Edits to a minibinder against a Sulfurovum DUF306 protein

The target was the DUF306 domain-containing protein from Sulfurovum sp.

Target sequence: MYKHRLLFSFFTILLTQISFAMPQINGNWHIRVIDGMDVRKARAILDFDMNKSKLTGFDGCNRISATLVNFTKQAIYTPNLLSTHMACRTAVHTWTRKRLHETLKESFYIKKETKYGIEGITIKSVHHELFLKKMGRNVKQN

Starting binder sequence: EEEDDEGEEDTEEDLEREDELFEALMAVGSDVEAVYRRALEFSDKYDLKTRVIRRALKRYYEAQ

Predicted structure:
């Protein structure tokens, strides 16, 4: 009977889930997929500045900003979400804004992964999953 | 859309559910994916307000 060998195996899987340093998520990210839906047309963007604990971006309709509070290296809360009040252009813009706001308010964790053939990050909250691609260097000139 | 739950008073049920969720999250351990799955299960069962979920997660992380 090999029951005791299995117990030793459980003690050896300590370090399989490594989330690397927060500077790897700094910069501008295009939100491409929310909850399995292609939302690229909404042109939603998140800009993480972990050195200043700030999030800025565009939710598909409005400019947003928030303070980032880290519970861990992976888990983030945004207590002071602020938004402008411009009208949304179409249903996909409204749909994107709503789910992005819910994500930020619920708290979320971030992991690096490849999805849809693209290297990026996934933001996962209680109710939502977002996939984002790092934007090119030309985006930051404004 | 207005997000008013930050300014609302908690009901007795809100406080009770927060404590219950916190204890359930502590029982999950350190697997962050499993923690968020358990929070979703709780939220779906009890139709929790966002601030209740957020406070329980904050307490869970602070206890780590």
């Amino acid at each position: 009977m090999y029951k005791h060998r299995l117990l030793f195996s459980f003690f050896t899987i300590l370090l399989t889930q490594i989330s690397f340093a927060m500077p790897q998520i700094n910069g501008n990210w295009h939100i491409r997929v929310i909850d399995g839906m292609d939302v690229r047309k909404a042109r939603a963007i998140l800009d993480f500045d972990m050195n200043k604990s700030k999030l800025t971006g565009f939710d598909g309709c409005n400019r947003i900003s928030a303070t980032l509070v880290n519970f861990t290296k992976q888990a983030i809360y945004t207590p002071n979400l602020l938004s402008t009040h411009m009208a949304c252009r179409t249903a996909v813009h409204t749909w994107t804004r709503k789910r992005l706001h819910e994500t930020l308010k619920e708290s979320f964790y971030i992991k690096k992964e490849t999805k849809y053939g693209i290297e990026g990050i996934t933001i996962k909250s209680v109710h939502h999953e977002l996939f984002l691609k790092k934007m090119g260097r030309n985006v930051k000139q404004n | 859309e207005e997000e008013d739950d930050e300014g609302e008073e908690d009901t007795e049920e809100d406080l009770e559910r927060e404590d219950e969720l916190f204890e359930a999250l502590m029982a999950v351990g350190s697997d962050v994916e499993a923690v968020y799955r358990r929070a979703l299960e709780f939220s779906d069962k009890y139709d929790l307000k966002t601030r209740v979920i957020r406070r329980a997660l904050k307490r869970y992380y602070e206890a780590q």

All structures and binding effects were predicted from computer-generated interfaces, and none was measured.

The first variant combined p.Glu1Arg and p.Tyr36Phe, and the model indicated essentially unaltered binding. Binder Glu1, in a loop, had only grazed target Arg97, whereas Arg1 lay against target His127 and hydrogen-bonded to it. In helix 2, Phe36 kept the tyrosine's packing against target Ser107, Phe108, Tyr109, Ser125 and Val126 but lost its hydrogen bond to Ser107. Either the hydroxyl mattered little here or the edits offset each other. The starting design remained the running best.

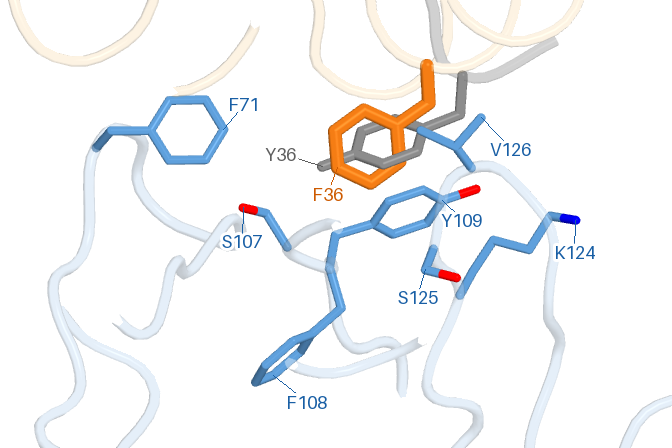
Binder p.Tyr36Phe near target Ser107, Phe108, Tyr109 and Val126, with the old side chain gray, the new one orange and target residues blue. Each close-up shows one of several predicted models, with close polar atoms joined by dashes; a bond that most other predictions lack is treated as absent in the text.

The variant with p.Asp5Glu and p.Tyr61His was predicted to be inconsequential for binding. Binder loop position 5 had no stable contact with the target in either form. In helix 3, Tyr61 had rested on target Phe71, Thr72 and Ala75, and the smaller histidine ring retained Phe71 and Ala75. Binder Leu40 and Thr50 also lost contact with target His127 and Glu106, respectively. Neither edit was kept.

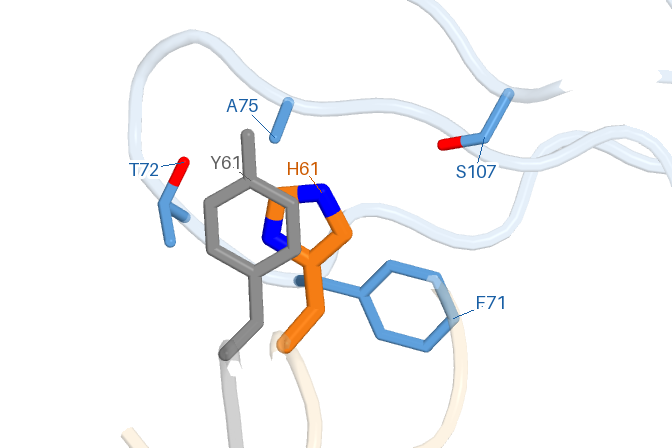
Binder p.Tyr61His beside target Phe71, Thr72 and Ala75.

Carrying p.Thr50Asp, the binder was impaired in predicted binding relative to the running best. Its Thr50, in helix 3, had packed against target Lys105 and Glu106, but the variant could not be placed reliably on the target. A carboxylate close to Glu106 may have been repelled despite the neighboring lysine. Threonine was retained.

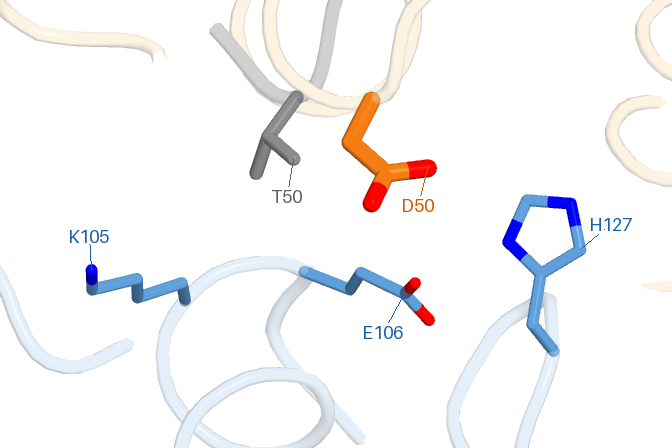
Binder p.Thr50Asp with target Lys105, Glu106 and His127.

Model output for p.Leu40Asn indicated severely impaired binding. Binder Leu40, in helix 2, had lain against target Val126 and His127, and no dependable bound arrangement emerged with asparagine. A polar amide was probably a poor substitute for hydrocarbon next to the nonpolar valine. The edit was discarded.

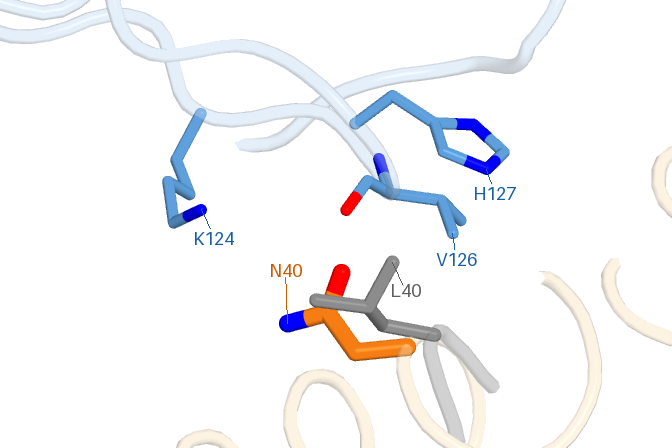
Binder p.Leu40Asn laid onto the earlier design's pose, near target Lys124, Val126 and His127.

For the variant pairing p.Ile53Val with p.Leu57Pro, the computed verdict was strongly detrimental. Both original helix 3 residues had made only glancing contact, Ile53 with target Val126 and His127, and Leu57 with target Glu106, Ser107 and Val126. The variant's position on the target was uncertain. Proline lacks the backbone amide hydrogen that helical bonding requires and may have distorted helix 3, although its effect was not separated from that of the valine. Both edits were dropped.

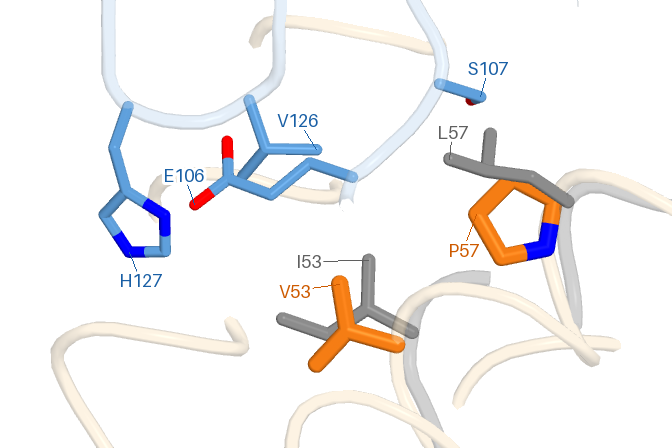
Binder p.Ile53Val and p.Leu57Pro laid onto the earlier design's pose, with target Glu106, Ser107, Val126 and His127.

With p.Glu33Arg, the binder was expected to bind less well than the running best. Its Glu33, in helix 2, had packed against target Tyr109 and formed a salt bridge with target Lys111. The model found no convincing placement for the variant, plausibly because the charge reversal turned attraction to Lys111 into repulsion. Glutamate stayed.

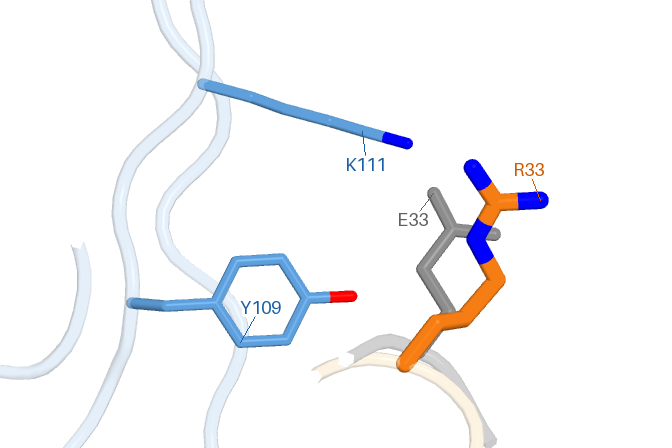
Binder p.Glu33Arg beside target Tyr109 and Lys111.

The model returned greatly impaired binding for p.Val32Arg. Binder Val32, also in helix 2, had sat against target Tyr109, and with arginine the complex could not be modelled with confidence. A long, charged side chain presumably fitted poorly where a compact nonpolar one had met the aromatic residue. The running best was unchanged.

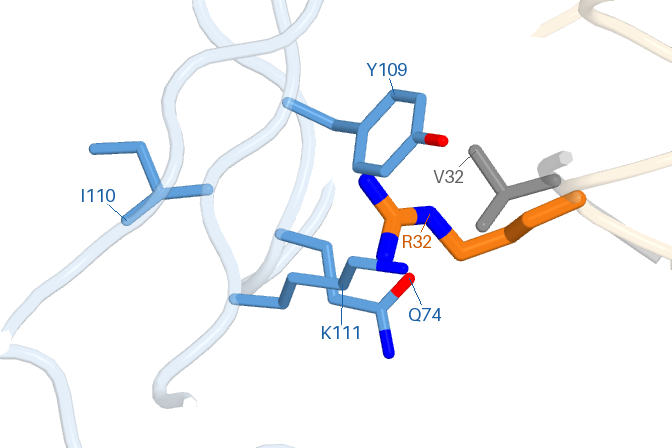
Binder p.Val32Arg laid onto the earlier design's pose, near target Gln74, Tyr109 and Lys111.

The p.Val32Ile variant was predicted to be beneficial. Like valine, binder Ile32 packed against target Tyr109, so the contact partner alone did not explain the gain. Isoleucine preserves the branched, nonpolar character while adding a carbon, which may have filled the space beside the ring more completely. This variant became the running best.

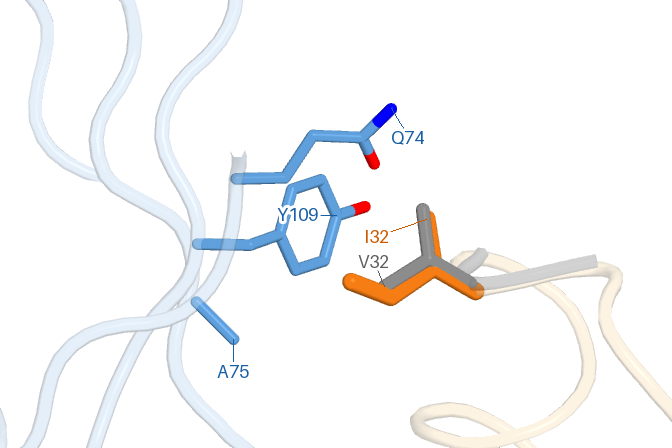
Binder p.Val32Ile with target Gln74, Ala75 and Tyr109.

Carrying p.Glu6Met and p.Tyr36Ile, the binder fell far below the running best in predicted binding. Its loop residue Glu6 had made no persistent target contact, whereas Tyr36 had hydrogen-bonded to target Ser107 and packed against Phe108, Tyr109, Ser125 and Val126. No trustworthy binding geometry was obtained for the variant. Loss of the broad aromatic ring seemed the likelier cause, since isoleucine cannot span the same surface, but the edits were not tested separately. Neither was carried forward.

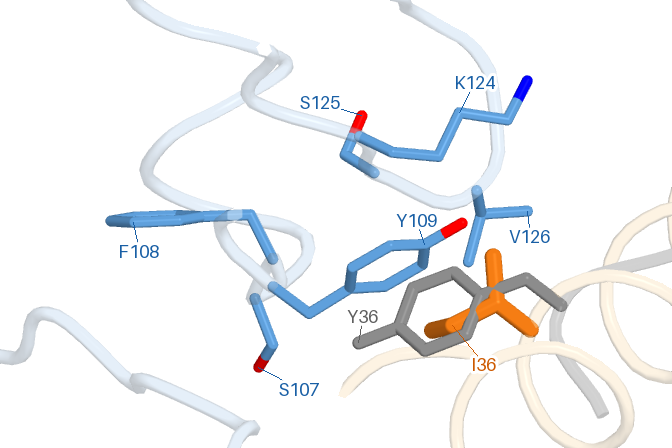
Binder p.Tyr36Ile among target Ser107, Phe108, Tyr109, Ser125 and Val126.

Model output for p.Ile32Val with p.Glu33Tyr showed impaired binding. Binder Val32 still met target Tyr109, but Tyr33 made no lasting contact, giving up the glutamate's packing against Tyr109 and its salt bridge to target Lys111. Because the return to valine undid an earlier gain, any additional cost of the lost salt bridge remained uncertain. The running best kept Ile32 and Glu33.

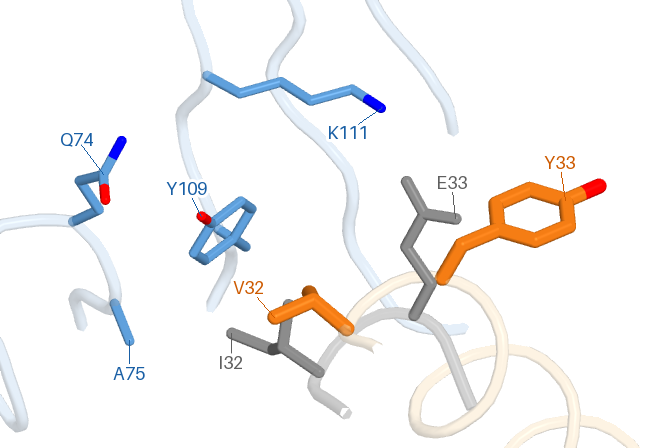
Binder p.Ile32Val and p.Glu33Tyr near target Gln74, Tyr109 and Lys111.

The computed effect of p.Asp4Gln was inconsequential. Binder Asp4, in a loop, had merely brushed target Lys105, and Gln4 had no consistent partner. The negative charge at this peripheral position apparently contributed little, and the edit was not adopted.

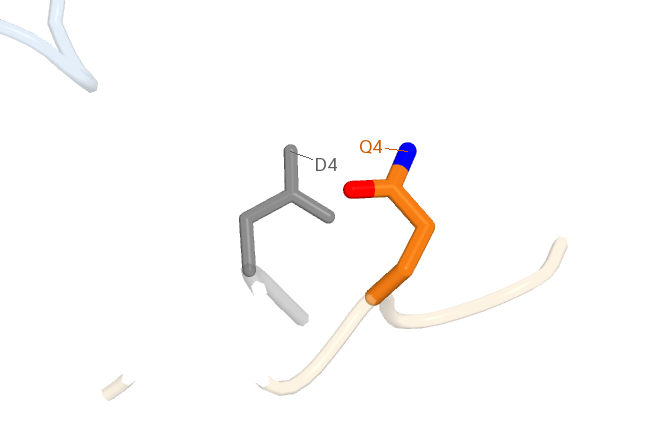
Binder p.Asp4Gln, with the old binder laid onto the new pose and no target residue close enough to be drawn.

With p.Glu2Leu, the binder was about level with the running best in predicted binding. Its loop residue Glu2 had formed a salt bridge with target Arg97 and a hydrogen bond with target His101, while Leu2 lay against target Leu82 instead. The nonpolar contact may have compensated for the polar ones, or this end of the binder may have contributed little either way. Glu2 was retained.

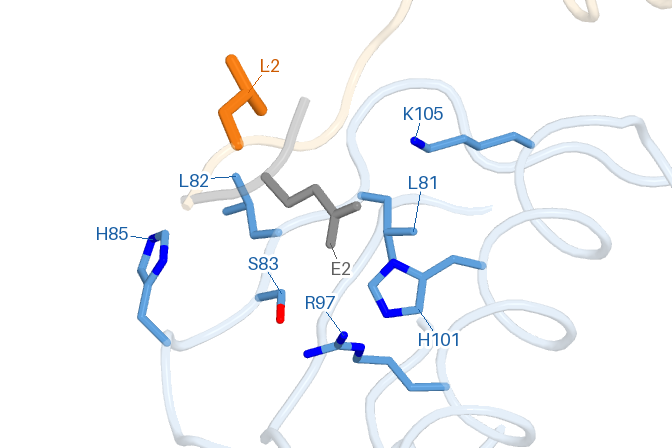
Binder p.Glu2Leu with target Leu82, Arg97 and His101.

For p.Leu40Lys together with p.Tyr61Phe, the model indicated greatly improved binding. Binder Lys40 kept the leucine's contact with target Val126 but not that with His127. Binder Phe61 packed against target Phe71, Thr72 and Ala75, where the tyrosine in the running best had reached only Phe71 and Ala75. The hydrocarbon stem of lysine can stand in for leucine, and a ring without a hydroxyl may have suited the largely nonpolar patch around Phe71. These modest contact changes did not account for the size of the gain, and neither edit could be credited alone. Both entered the running best.

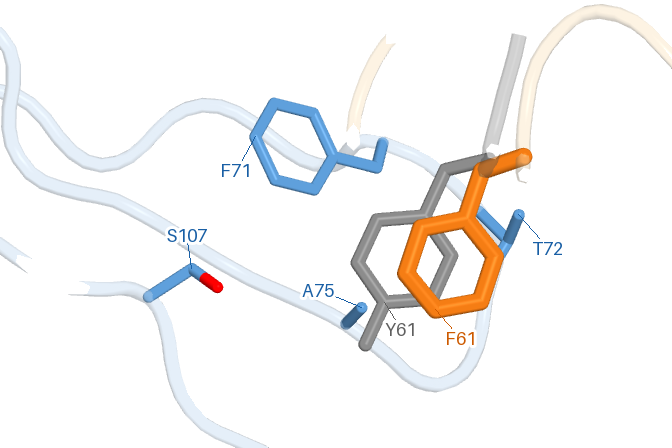
Binder p.Tyr61Phe beside target Phe71, Thr72 and Ala75.

The p.Ala39Met variant was computed to be beneficial. Binder position 39, in helix 2, touched target Val126 before and after, and the longer, flexible methionine may have covered it better. Elsewhere, binder Tyr36 exchanged its hydrogen bond to target Ser107 for one to the backbone of target Gln74. Binder Lys40 and Leu57 gained packing against target His127 and Ala75, respectively, while binder Thr50 lost contact with target Lys105. The benefit may therefore have come partly from a wider adjustment of the interface. Met39 was carried forward.

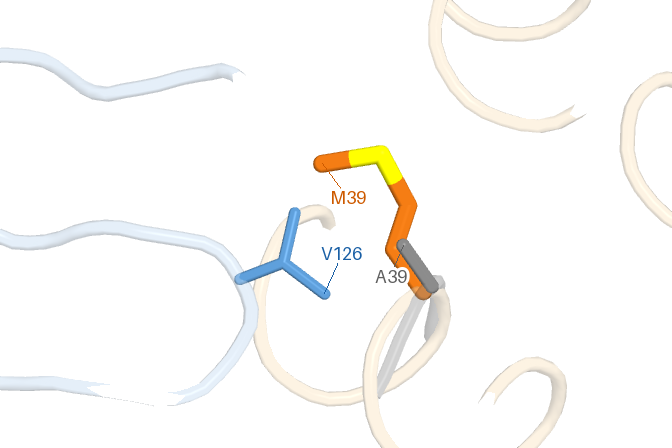
Binder p.Ala39Met next to target Val126.

Carrying p.Tyr36Phe and p.Lys40Gly, the binder was severely impaired in modelled binding relative to the running best. Its Phe36 preserved the ring's packing but lost the hydrogen bonds to the backbone of target Gln74 and Phe108. Its Gly40 scarcely reached target Val126 and His127, which lysine had covered. Binder Ile32 also lost target Gln74, and binder Leu57 moved from target Ala75 to Phe71. Glycine removes the side chain and tends to destabilize helices, making it a plausible cause. However, although Phe36 had appeared in a neutral variant earlier, the tyrosine now had different hydrogen-bond partners and could also have mattered. Both edits were rejected.

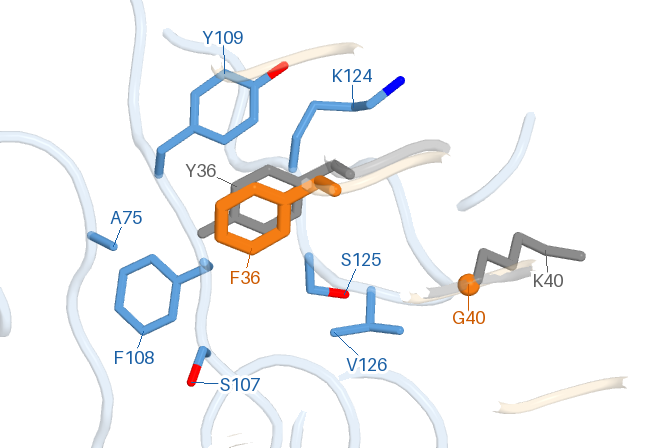
Binder p.Tyr36Phe and p.Lys40Gly with target Ala75, Ser107, Phe108, Tyr109 and Val126.

Model output for p.Lys40Asn showed greatly impaired binding. Binder Asn40 still touched target Val126 and added a hydrogen bond to its backbone, but it no longer packed against His127, and the binder shifted on the target. The hydrogen bonds from binder Tyr36 to the target Gln74 backbone and from binder Asp44 to target His127 disappeared, as did the contact of binder Leu57 with target Ala75. As with the earlier asparagine at this site, a short polar side chain seemed unable to replace one with more hydrocarbon surface. Lys40 was kept.

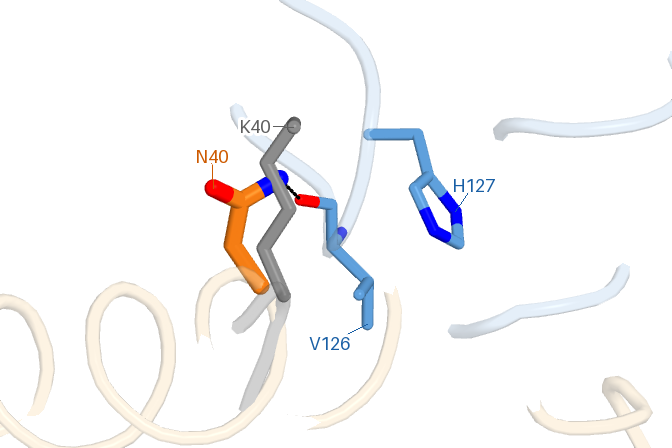
Binder p.Lys40Asn beside target Val126 and His127.

The best design overall carried p.Val32Ile, p.Ala39Met, p.Leu40Lys and p.Tyr61Phe. Its predicted binding was far better than that of the starting design, and its interface was modelled with confidence.

Final binder sequence: EEEDDEGEEDTEEDLEREDELFEALMAVGSDIEAVYRRMKEFSDKYDLKTRVIRRALKRYFEAQ

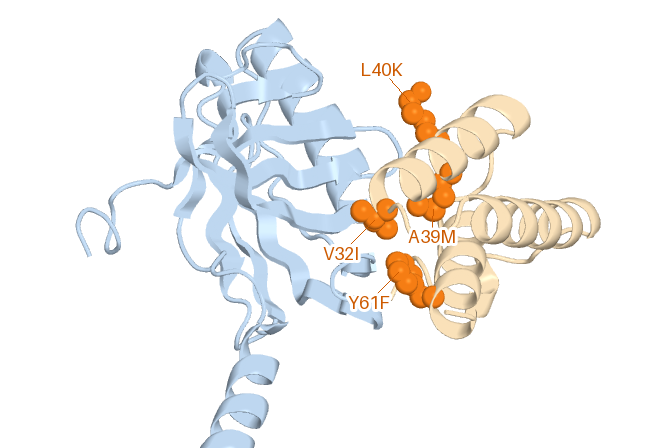
The whole final complex, with the target pale blue, the binder pale orange and the side chains that differ from the start as orange spheres.

Taken together, the predictions favored an interface carried by binder helices 2 and 3. On helix 2, they favored a branched nonpolar Ile32 against target Tyr109, an acidic Glu33 opposite target Lys111, and an aromatic Tyr36 spanning target Ser107 to Tyr109, Ser125 and Val126 while hydrogen-bonding to the target backbone. Target Val126 was best served by side chains with extended hydrocarbon portions, methionine at binder position 39 and lysine or leucine at 40. Binder Ser43 and Asp44 supplied hydrogen bonds to target His127, though neither was varied. On helix 3, the favored design placed Thr50 beside target Glu106 and an aromatic ring at 61 against target Phe71, Thr72 and Ala75, with the benefit of Phe61 seen only jointly with Lys40.

The predictions disfavored arginine at binder positions 32 and 33, asparagine at 40 and aspartate at 50. On the less direct evidence of paired edits, they also argued against isoleucine at 36, glycine at 40 and proline within helix 3. Variants with edits in the binder's N-terminal loop brought no predicted gain, even when they formed new contacts.